A minibinder for the ImmA/IrrE family metallo-endopeptidase of Bifidobacterium indicum

The surface this binder covers is made mostly of strands and loops, with hydrophobic side chains lying beside charged and polar ones. It belongs to an ImmA/IrrE family metallo-endopeptidase from Bifidobacterium indicum, and the binder is a helical protein of 77 residues. All structures and binding effects here are computed by a model, not measured.

Target sequence: MRTTGTTYQPTRNSYDAFLLEAEQLGVGVKERNLGSGLCGFYLDQVKTIVIDGNLFDFQKRCVLCHELCHARYRDTGISLMVSKEETRARRETALRLIDPESYKTAELAYDGDLFQMASELNVTFQVLKDFQKLLVMDKGIIYRTLR

Starting binder: PESLERNIALLQILVHAMEQGDEELTEIMVSAIKAIFKNSSKEVREGMLKQIQVFKKNAGKEVAEQLEKLYEALKKM

Backbone model:
């Protein structure tokens, strides 16, 4: 039970914070059984994000962040192949969910162990791998941000 | 090619919803498909109708009946 106050403000980049962002965009969020192989999607035509209700909470957080990117840009694609829209959503999700200082701390604490790092950062392996790819491709943009 | 892949994916999700008896997800998917159809060219509309018939042919009786209802609704648009 959350403590009372004059205005509810969820933790930044929490699932509840992302639900508020969806509300501000006029976008509905539904959790449904999607079966195997599909974690979520965004339908701009009906302004609705659908998330697989069978996911663990940390997975739902990552999926909602990802689908919010599609909602923000009003993306219309549901692609089984890499697309510009999907690439953008994965990049922005990784950058929103992984704080560079937290990443550095986790990497040192766990000697690069991906499972322990992903658990500490409260993200999926895919989000963590996407962040690591950005470090390689951008040749230290993360360190400029930290410094 | 992106339009074709998107429409096939939407129909796959729709069929999944119909197979599970998930009326809410079914309504969400039908609404999205109708909106796409309404705003699509004649060529894309014809393709969507053909795609629905392909899914109907391969579906069980109950799902095929629901897909036929969708097909008829789209044709009236």

At the outset, the binder's first helix lies against target Leu34, Leu38, Phe41 and Ile78. Its second helix runs from target Lys30 and Arg32 across Val50, Thr48, Phe41 and Leu43 to Gln45 and Val46. Each round makes one or more swaps in the incumbent, the best design so far, and is judged against it.

Round 1 changes binder glutamate 5 to aspartate, leucine 10 to glutamate and leucine 25 to histidine. Glu5 grazes target Met81, Leu10 rests on target Ile78, and Leu25 lies against target Arg32 and Val50. Predicted affinity falls sharply, and the model cannot place the variant reliably. Putting polar groups where two leucines meet the target is the likely cost, though the swaps cannot be separated.

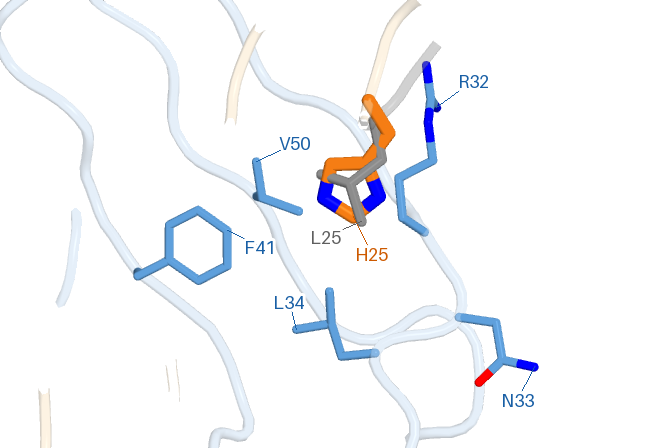
Binder leucine 25 to histidine, with the old side chain gray, the new one orange, and target residues including Arg32, Phe41 and Val50 blue. Only one of the repeated predictions is pictured each time, with dashes for its possible hydrogen bonds; the text follows the consensus of the predictions, so the two can differ.

Round 2 takes binder histidine 16 to threonine, glutamine 20 to arginine and alanine 32 to valine. His16 hydrogen-bonds to the backbone of target Asn33 and touches Leu34, Gln20 brushes target Asn33, and Ala32 sits against target Leu43 and Val46. The variant is a far poorer predicted binder. With no trustworthy pose, there are no contacts to show which swap or combination is responsible.

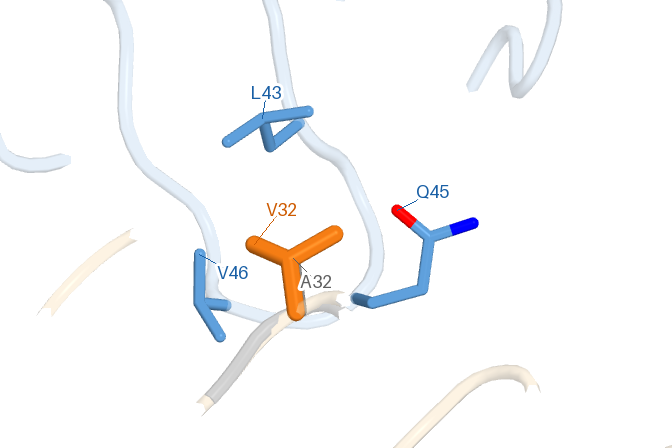
Binder alanine 32 to valine, laid onto the earlier pose, near target Leu43, Gln45 and Val46.

In round 3, binder glutamate 5 goes to arginine, alanine 9 to valine and glutamine 20 to arginine. Ala9 touches target Ile78, while Glu5 and Gln20 only skim target Met81 and Asn33, respectively. The modelled interface improves, and this design becomes the incumbent. All three positions keep the same partners. Valine may cover more of Ile78 than alanine does, but the altered charges could also contribute.

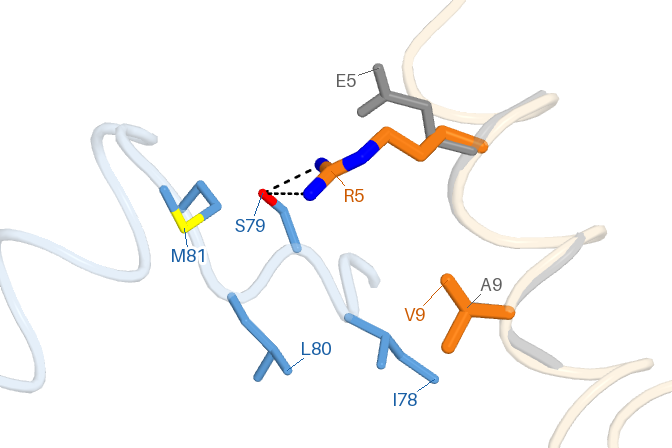
Binder alanine 9 to valine and glutamate 5 to arginine, beside target Ile78 through Met81.

Round 4 swaps binder arginine 5 to tyrosine, isoleucine 13 to valine, arginine 20 to leucine and isoleucine 28 to threonine. Ile13 lies against target Leu38 and Phe41. The others make light contact, Arg5 with target Met81, Arg20 with Asn33, and Ile28 with Lys30, Leu43 and Val46. Predicted binding is weaker. Tyr5 finds no lasting partner, Thr28 stays loosely engaged, and Val13 keeps Phe41 but loses Leu38. Leu20 settles against Asn33 and binder His16 gains a hydrogen bond to the backbone of target Gly35, but these gains may not repay the lost hydrophobic surface.

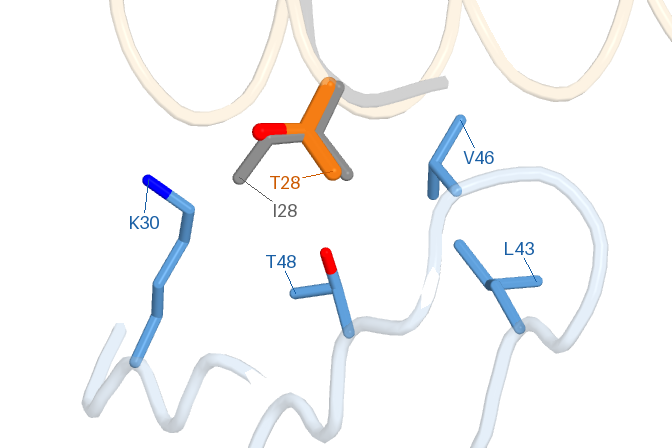
Binder isoleucine 28 to threonine, among target Lys30, Leu43, Val46 and Thr48.

Round 5 changes binder glutamate 24 to glutamine. The glutamate forms salt bridges with target Lys30 and Arg32 and lies along the arginine. Predicted affinity holds about level, so the incumbent stays. Gln24 still lies along Arg32 and now hydrogen-bonds to it, which suggests that a neutral polar group of the same length can stand in for the charge.

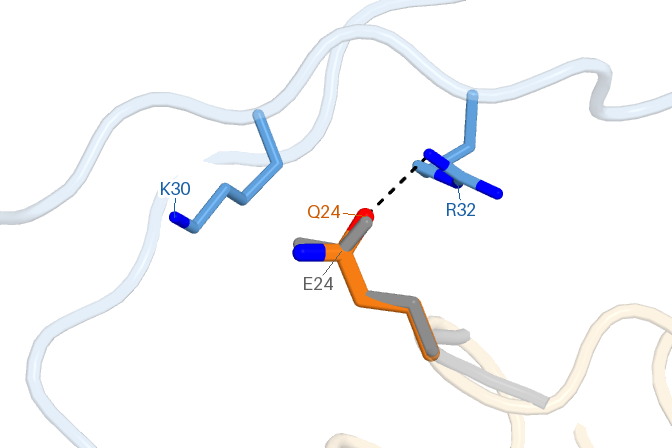
Binder glutamate 24 to glutamine, next to target Lys30 and Arg32.

Round 6 lengthens binder aspartate 22 to glutamate, in the loop after the first helix. Asp22 makes a salt bridge with target Arg32. The modelled interface deteriorates. Glu22 keeps the bridge and adds side-chain contact with Arg32, but other contacts rearrange. Binder Arg20 takes over target Asn33 and Leu34 from His16, binder Ile28 meets target Lys30, and binder Ala35 leaves target Gln45. The extra methylene probably disturbs how the helices sit.

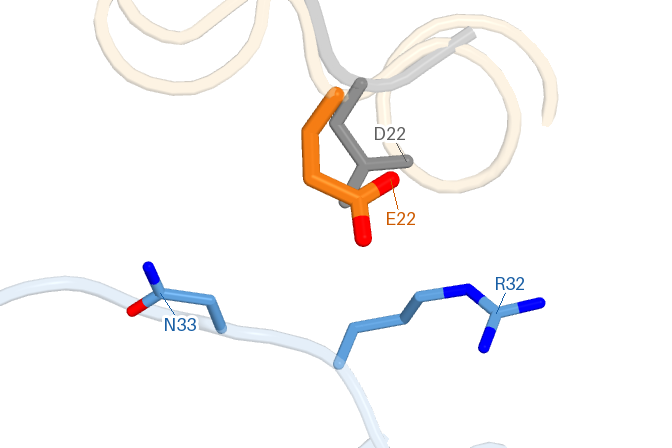
Binder aspartate 22 to glutamate, near target Arg32 and Asn33.

Round 7 turns binder arginine 5 to isoleucine, where the arginine just reaches target Met81. Predicted binding is essentially unchanged, and the swap is not kept. Ile5 makes fuller contact with Met81, but hydrophobic contact at this edge of the site seems to be worth little.

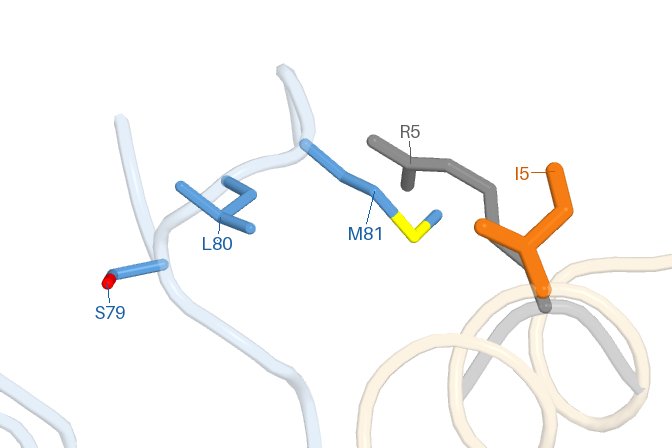
Binder arginine 5 to isoleucine, beside target Ser79, Leu80 and Met81.

Round 8 combines binder leucine 25 to phenylalanine, isoleucine 28 to arginine and alanine 35 to glycine. Leu25 meets target Arg32 and Val50, Ile28 brushes target Lys30, Leu43 and Val46, and Ala35 touches target Gln45. Predicted binding is much weaker, and no dependable pose emerges. Each swap carries a plausible cost: the ring may crowd its site, arginine brings positive charge near Lys30, and glycine tends to loosen a helix.

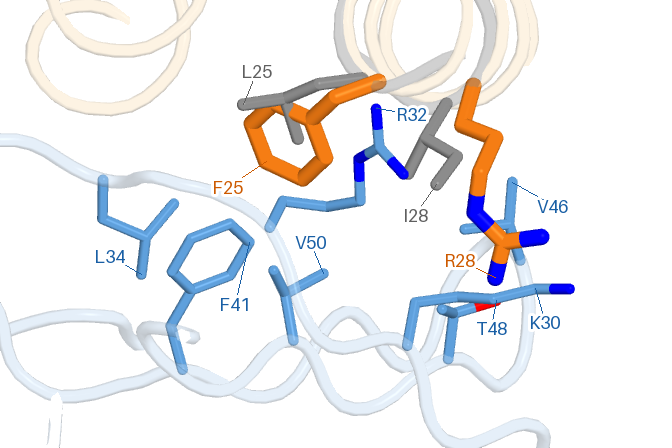
Binder leucine 25 to phenylalanine and isoleucine 28 to arginine, laid onto the earlier pose, near target Lys30, Arg32, Thr48 and Val50.

In round 9, binder alanine 32, which sits against target Leu43 and Val46, goes to threonine. Predicted affinity hardly moves, and the incumbent stands. Thr32 keeps Leu43 and trades Val46 for Gln45. A small branched side chain apparently fits, so the size of valine alone is unlikely to explain round 2.

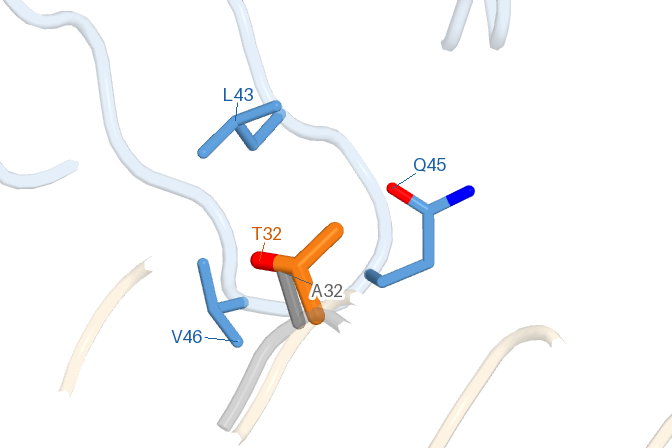
Binder alanine 32 to threonine, facing target Leu43, Gln45 and Val46.

Round 10 takes binder valine 9 to threonine, arginine 20 to glutamine and alanine 32 to leucine. Val9 rests on target Ile78, Arg20 skims target Asn33, and Ala32 meets target Leu43 and Val46. Predicted affinity falls steeply, and the binder shifts position. Leu32 now touches target Phe41 and Leu43, Thr9 only grazes target Ser36 and Leu38, and Gln20 has no stable partner. The second helix gains contacts with target Lys30 and Leu34, but in the first, Leu10 loses Ile78, Ile13 loses Phe41 and His16 loses its bond to Asn33. The bulky leucine may lever the binder aside, perhaps helped by the more polar residue at position 9.

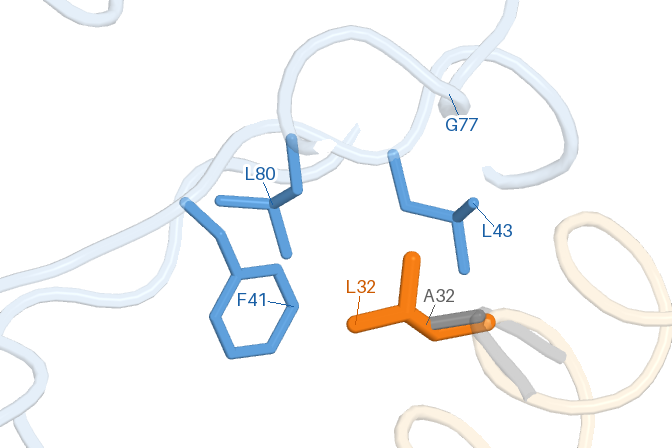
Binder alanine 32 to leucine, with the old binder laid onto the new pose, near target Phe41, Leu43, Gly77 and Leu80.

Round 11 swaps binder arginine 6 to aspartate. The arginine makes only glancing contact with target Gln45, Thr76 and Ile78. The result is a better predicted binder and the new incumbent. Asp6 tucks against Ile78 and hydrogen-bonds to the backbone of target Ser79. Loops often leave backbone NH groups exposed, and a short carboxylate is well suited to accepting a bond from one, which probably explains the gain.

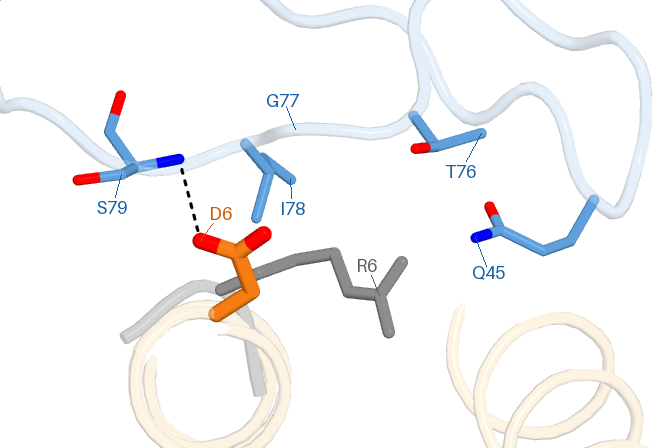
Binder arginine 6 to aspartate, beside target Gln45 and the loop from Thr76 to Ser79.

Round 12 changes binder asparagine 39, which has no persistent contact with the target, to glutamate. The modelled interface is about as good as before, and the swap is dropped. Glu39 also finds no partner, so its charge probably matters little. Elsewhere binder Arg5 closes on target Met81 and Asp6 on target Gly77, without evident benefit.

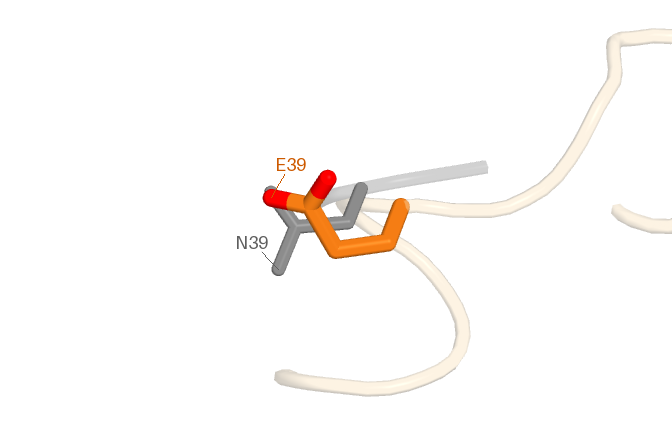
Binder asparagine 39 to glutamate, with no target residue close enough to draw.

Round 13 brings binder leucine 10 to glutamine, isoleucine 13 to serine, arginine 20 to lysine and leucine 25 to alanine. In the incumbent these touch target Ile78, the Leu38 and Phe41 pair, Asn33 and Arg32, respectively. Predicted binding is far weaker, and the model finds no convincing placement. Stripping hydrophobic surface from both helices at once is the likely cause.

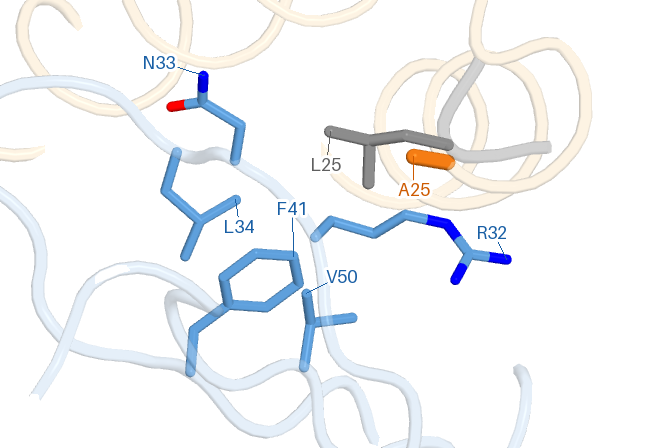
Binder leucine 25 to alanine, near target Arg32, Leu34, Phe41 and Val50.

Round 14 changes only binder isoleucine 13 to aspartate, opposite target Leu38 and Phe41. Predicted affinity falls heavily, leaving no reliable pose. Here the loss belongs to a single swap. A carboxylate pressed against leucine and phenylalanine would give up its water with no partner in return, while the isoleucine's hydrophobic contact is forfeited.

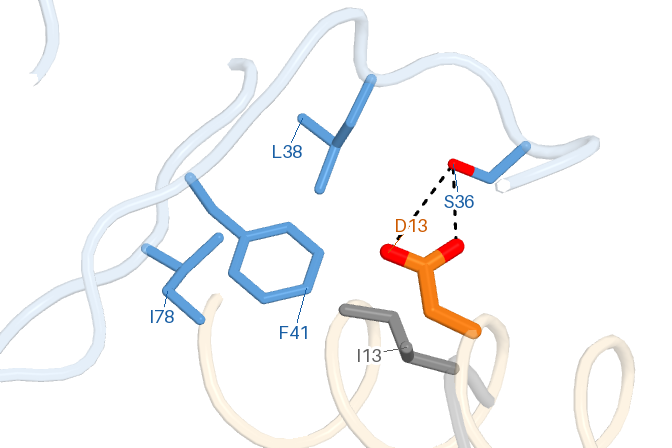
Binder isoleucine 13 to aspartate, among target Ser36, Leu38, Phe41 and Ile78.

In round 15, binder aspartate 6 goes to alanine. Asp6 touches target Ile78 and bonds to the Ser79 backbone. This is a poorer predicted binder. Ala6 only brushes Ile78, and the hydrogen bond is gone. The gain in round 11 therefore seems to depend on what aspartate supplies, beyond simply removing the arginine.

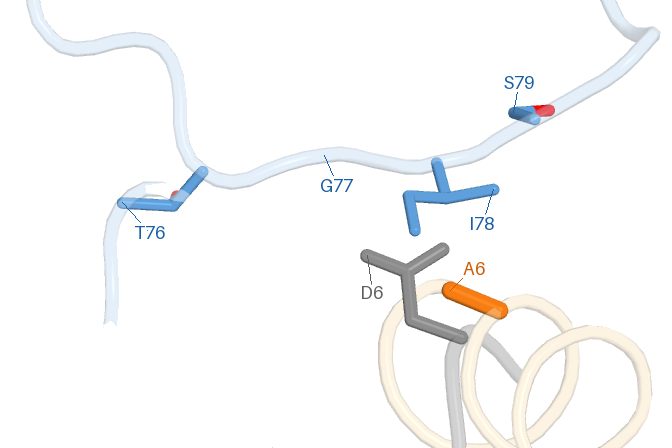
Binder aspartate 6 to alanine, beside target Thr76, Gly77, Ile78 and Ser79.

Round 16 trims binder isoleucine 28 to alanine. In the incumbent, Ile28 lies against target Thr48. The modelled interface deteriorates severely, and the binder can no longer be placed with confidence. The contact looks modest, but the side chain may fill space over the target's strands or brace its own helix, jobs for which alanine would be too small.

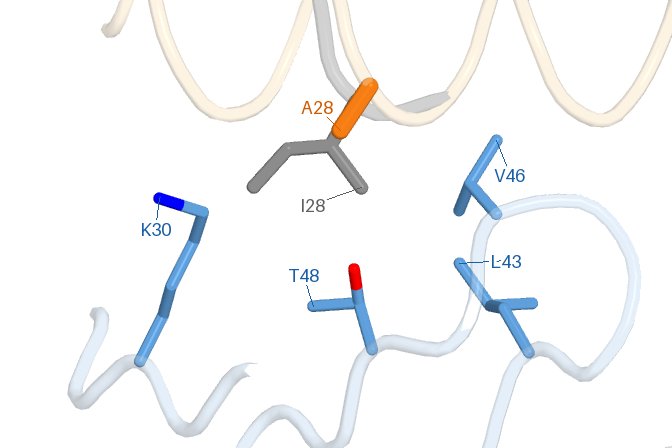
Binder isoleucine 28 to alanine, among target Lys30, Leu43, Val46 and Thr48.

Round 17 swaps binder arginine 20 to glutamate, aspartate 22 to glutamate and leucine 25 to isoleucine. Arg20 touches target Asn33, Asp22 bridges to target Arg32, and Leu25 lies against that same arginine. Predicted binding is much weaker, with no credible pose. Glu22 was already unfavorable alone in round 6, and the charge reversal at position 20 or the different branching at 25 may add to the cost.

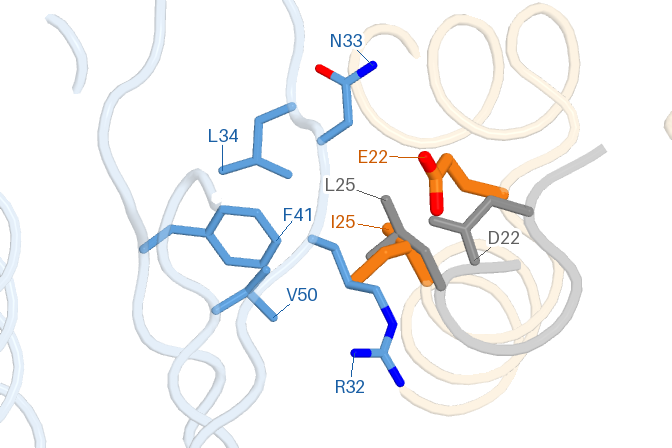
Binder leucine 25 to isoleucine and aspartate 22 to glutamate, near target Arg32, Asn33, Leu34 and Val50.

Round 18 changes binder glutamate 2 to arginine, histidine 16 to arginine, isoleucine 36 to arginine and valine 44 to glutamate. Glu2 and Val44 have no lasting target contact, His16 bonds to the backbone of target Asn33 and touches Leu34, and Ile36 meets target Gln45. Predicted affinity rises, and the variant takes over as incumbent. Arg2 forms a salt bridge with target Glu85, Arg36 keeps Gln45, and Glu44, in the third helix, stays out of contact. Arg16 gives up the histidine's contacts and only grazes target Ser36. Binder Asp6 gains target Gly77, while Ile28 loses Thr48. The new salt bridge is an appealing explanation, but no variant isolates it.

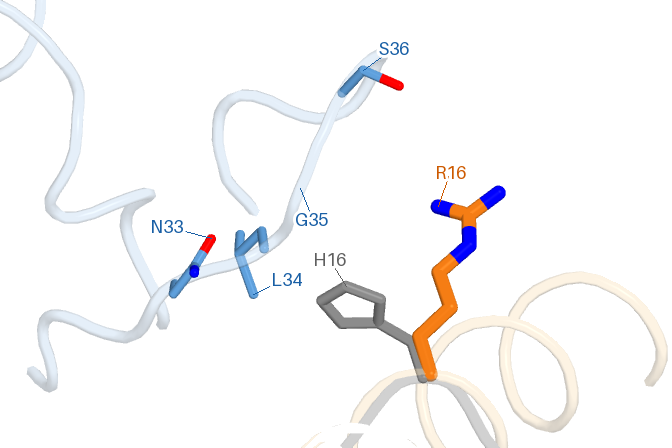
Binder histidine 16 to arginine, beside target Asn33, Leu34, Gly35 and Ser36.

That design is the best overall. It carries the swaps from rounds 3, 11 and 18, has a confidently modelled interface, and is a far better predicted binder than the start.

Final binder: PRSLRDNIVLLQILVRAMERGDEELTEIMVSAIKARFKNSSKEEREGMLKQIQVFKKNAGKEVAEQLEKLYEALKKM

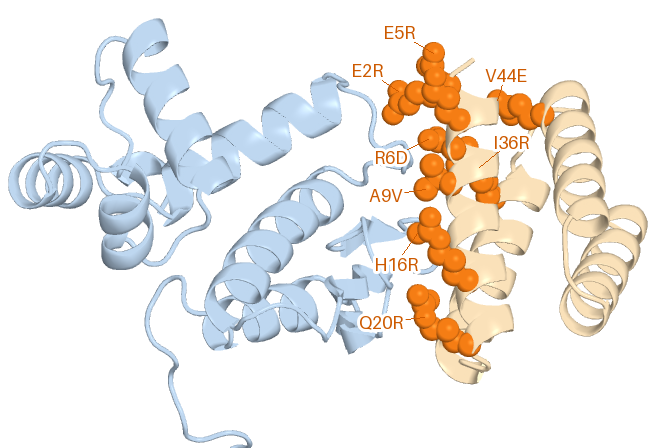
The final complex, with the target pale blue, the binder pale orange, and side chains that differ from the start as orange spheres.

Against this target, the predictions favor a hydrophobic center with well-placed polar groups around it. Binder Val9 and Leu10 cover target Ile78, Ile13 covers Leu38 and Phe41, and Leu25 meets Arg32 and Val50. Binder Met29, never varied, lies on target Phe41 and Leu43. Single swaps give the clearest warnings: avoid an acid at binder position 13, and keep a substantial side chain such as isoleucine at 28. Leucine is the safest choice at 10 and 25, although its replacements were only tried alongside other swaps. Position 32 accepts alanine or threonine, and a bulky residue there is suspect.

Around that center, the predictions favor aspartate at binder position 6 to bond with the backbone of target Ile78 and Ser79, and aspartate over glutamate at 22 to pair with target Arg32. Position 24 can meet that arginine with either glutamate or glutamine. Arginine at 2, facing target Glu85, is promising but untested alone, while positions 5 and 39 tolerate the single swaps tried. Above all, the predictions favor keeping both helices seated, and added contacts are no help when they come at the expense of that fit.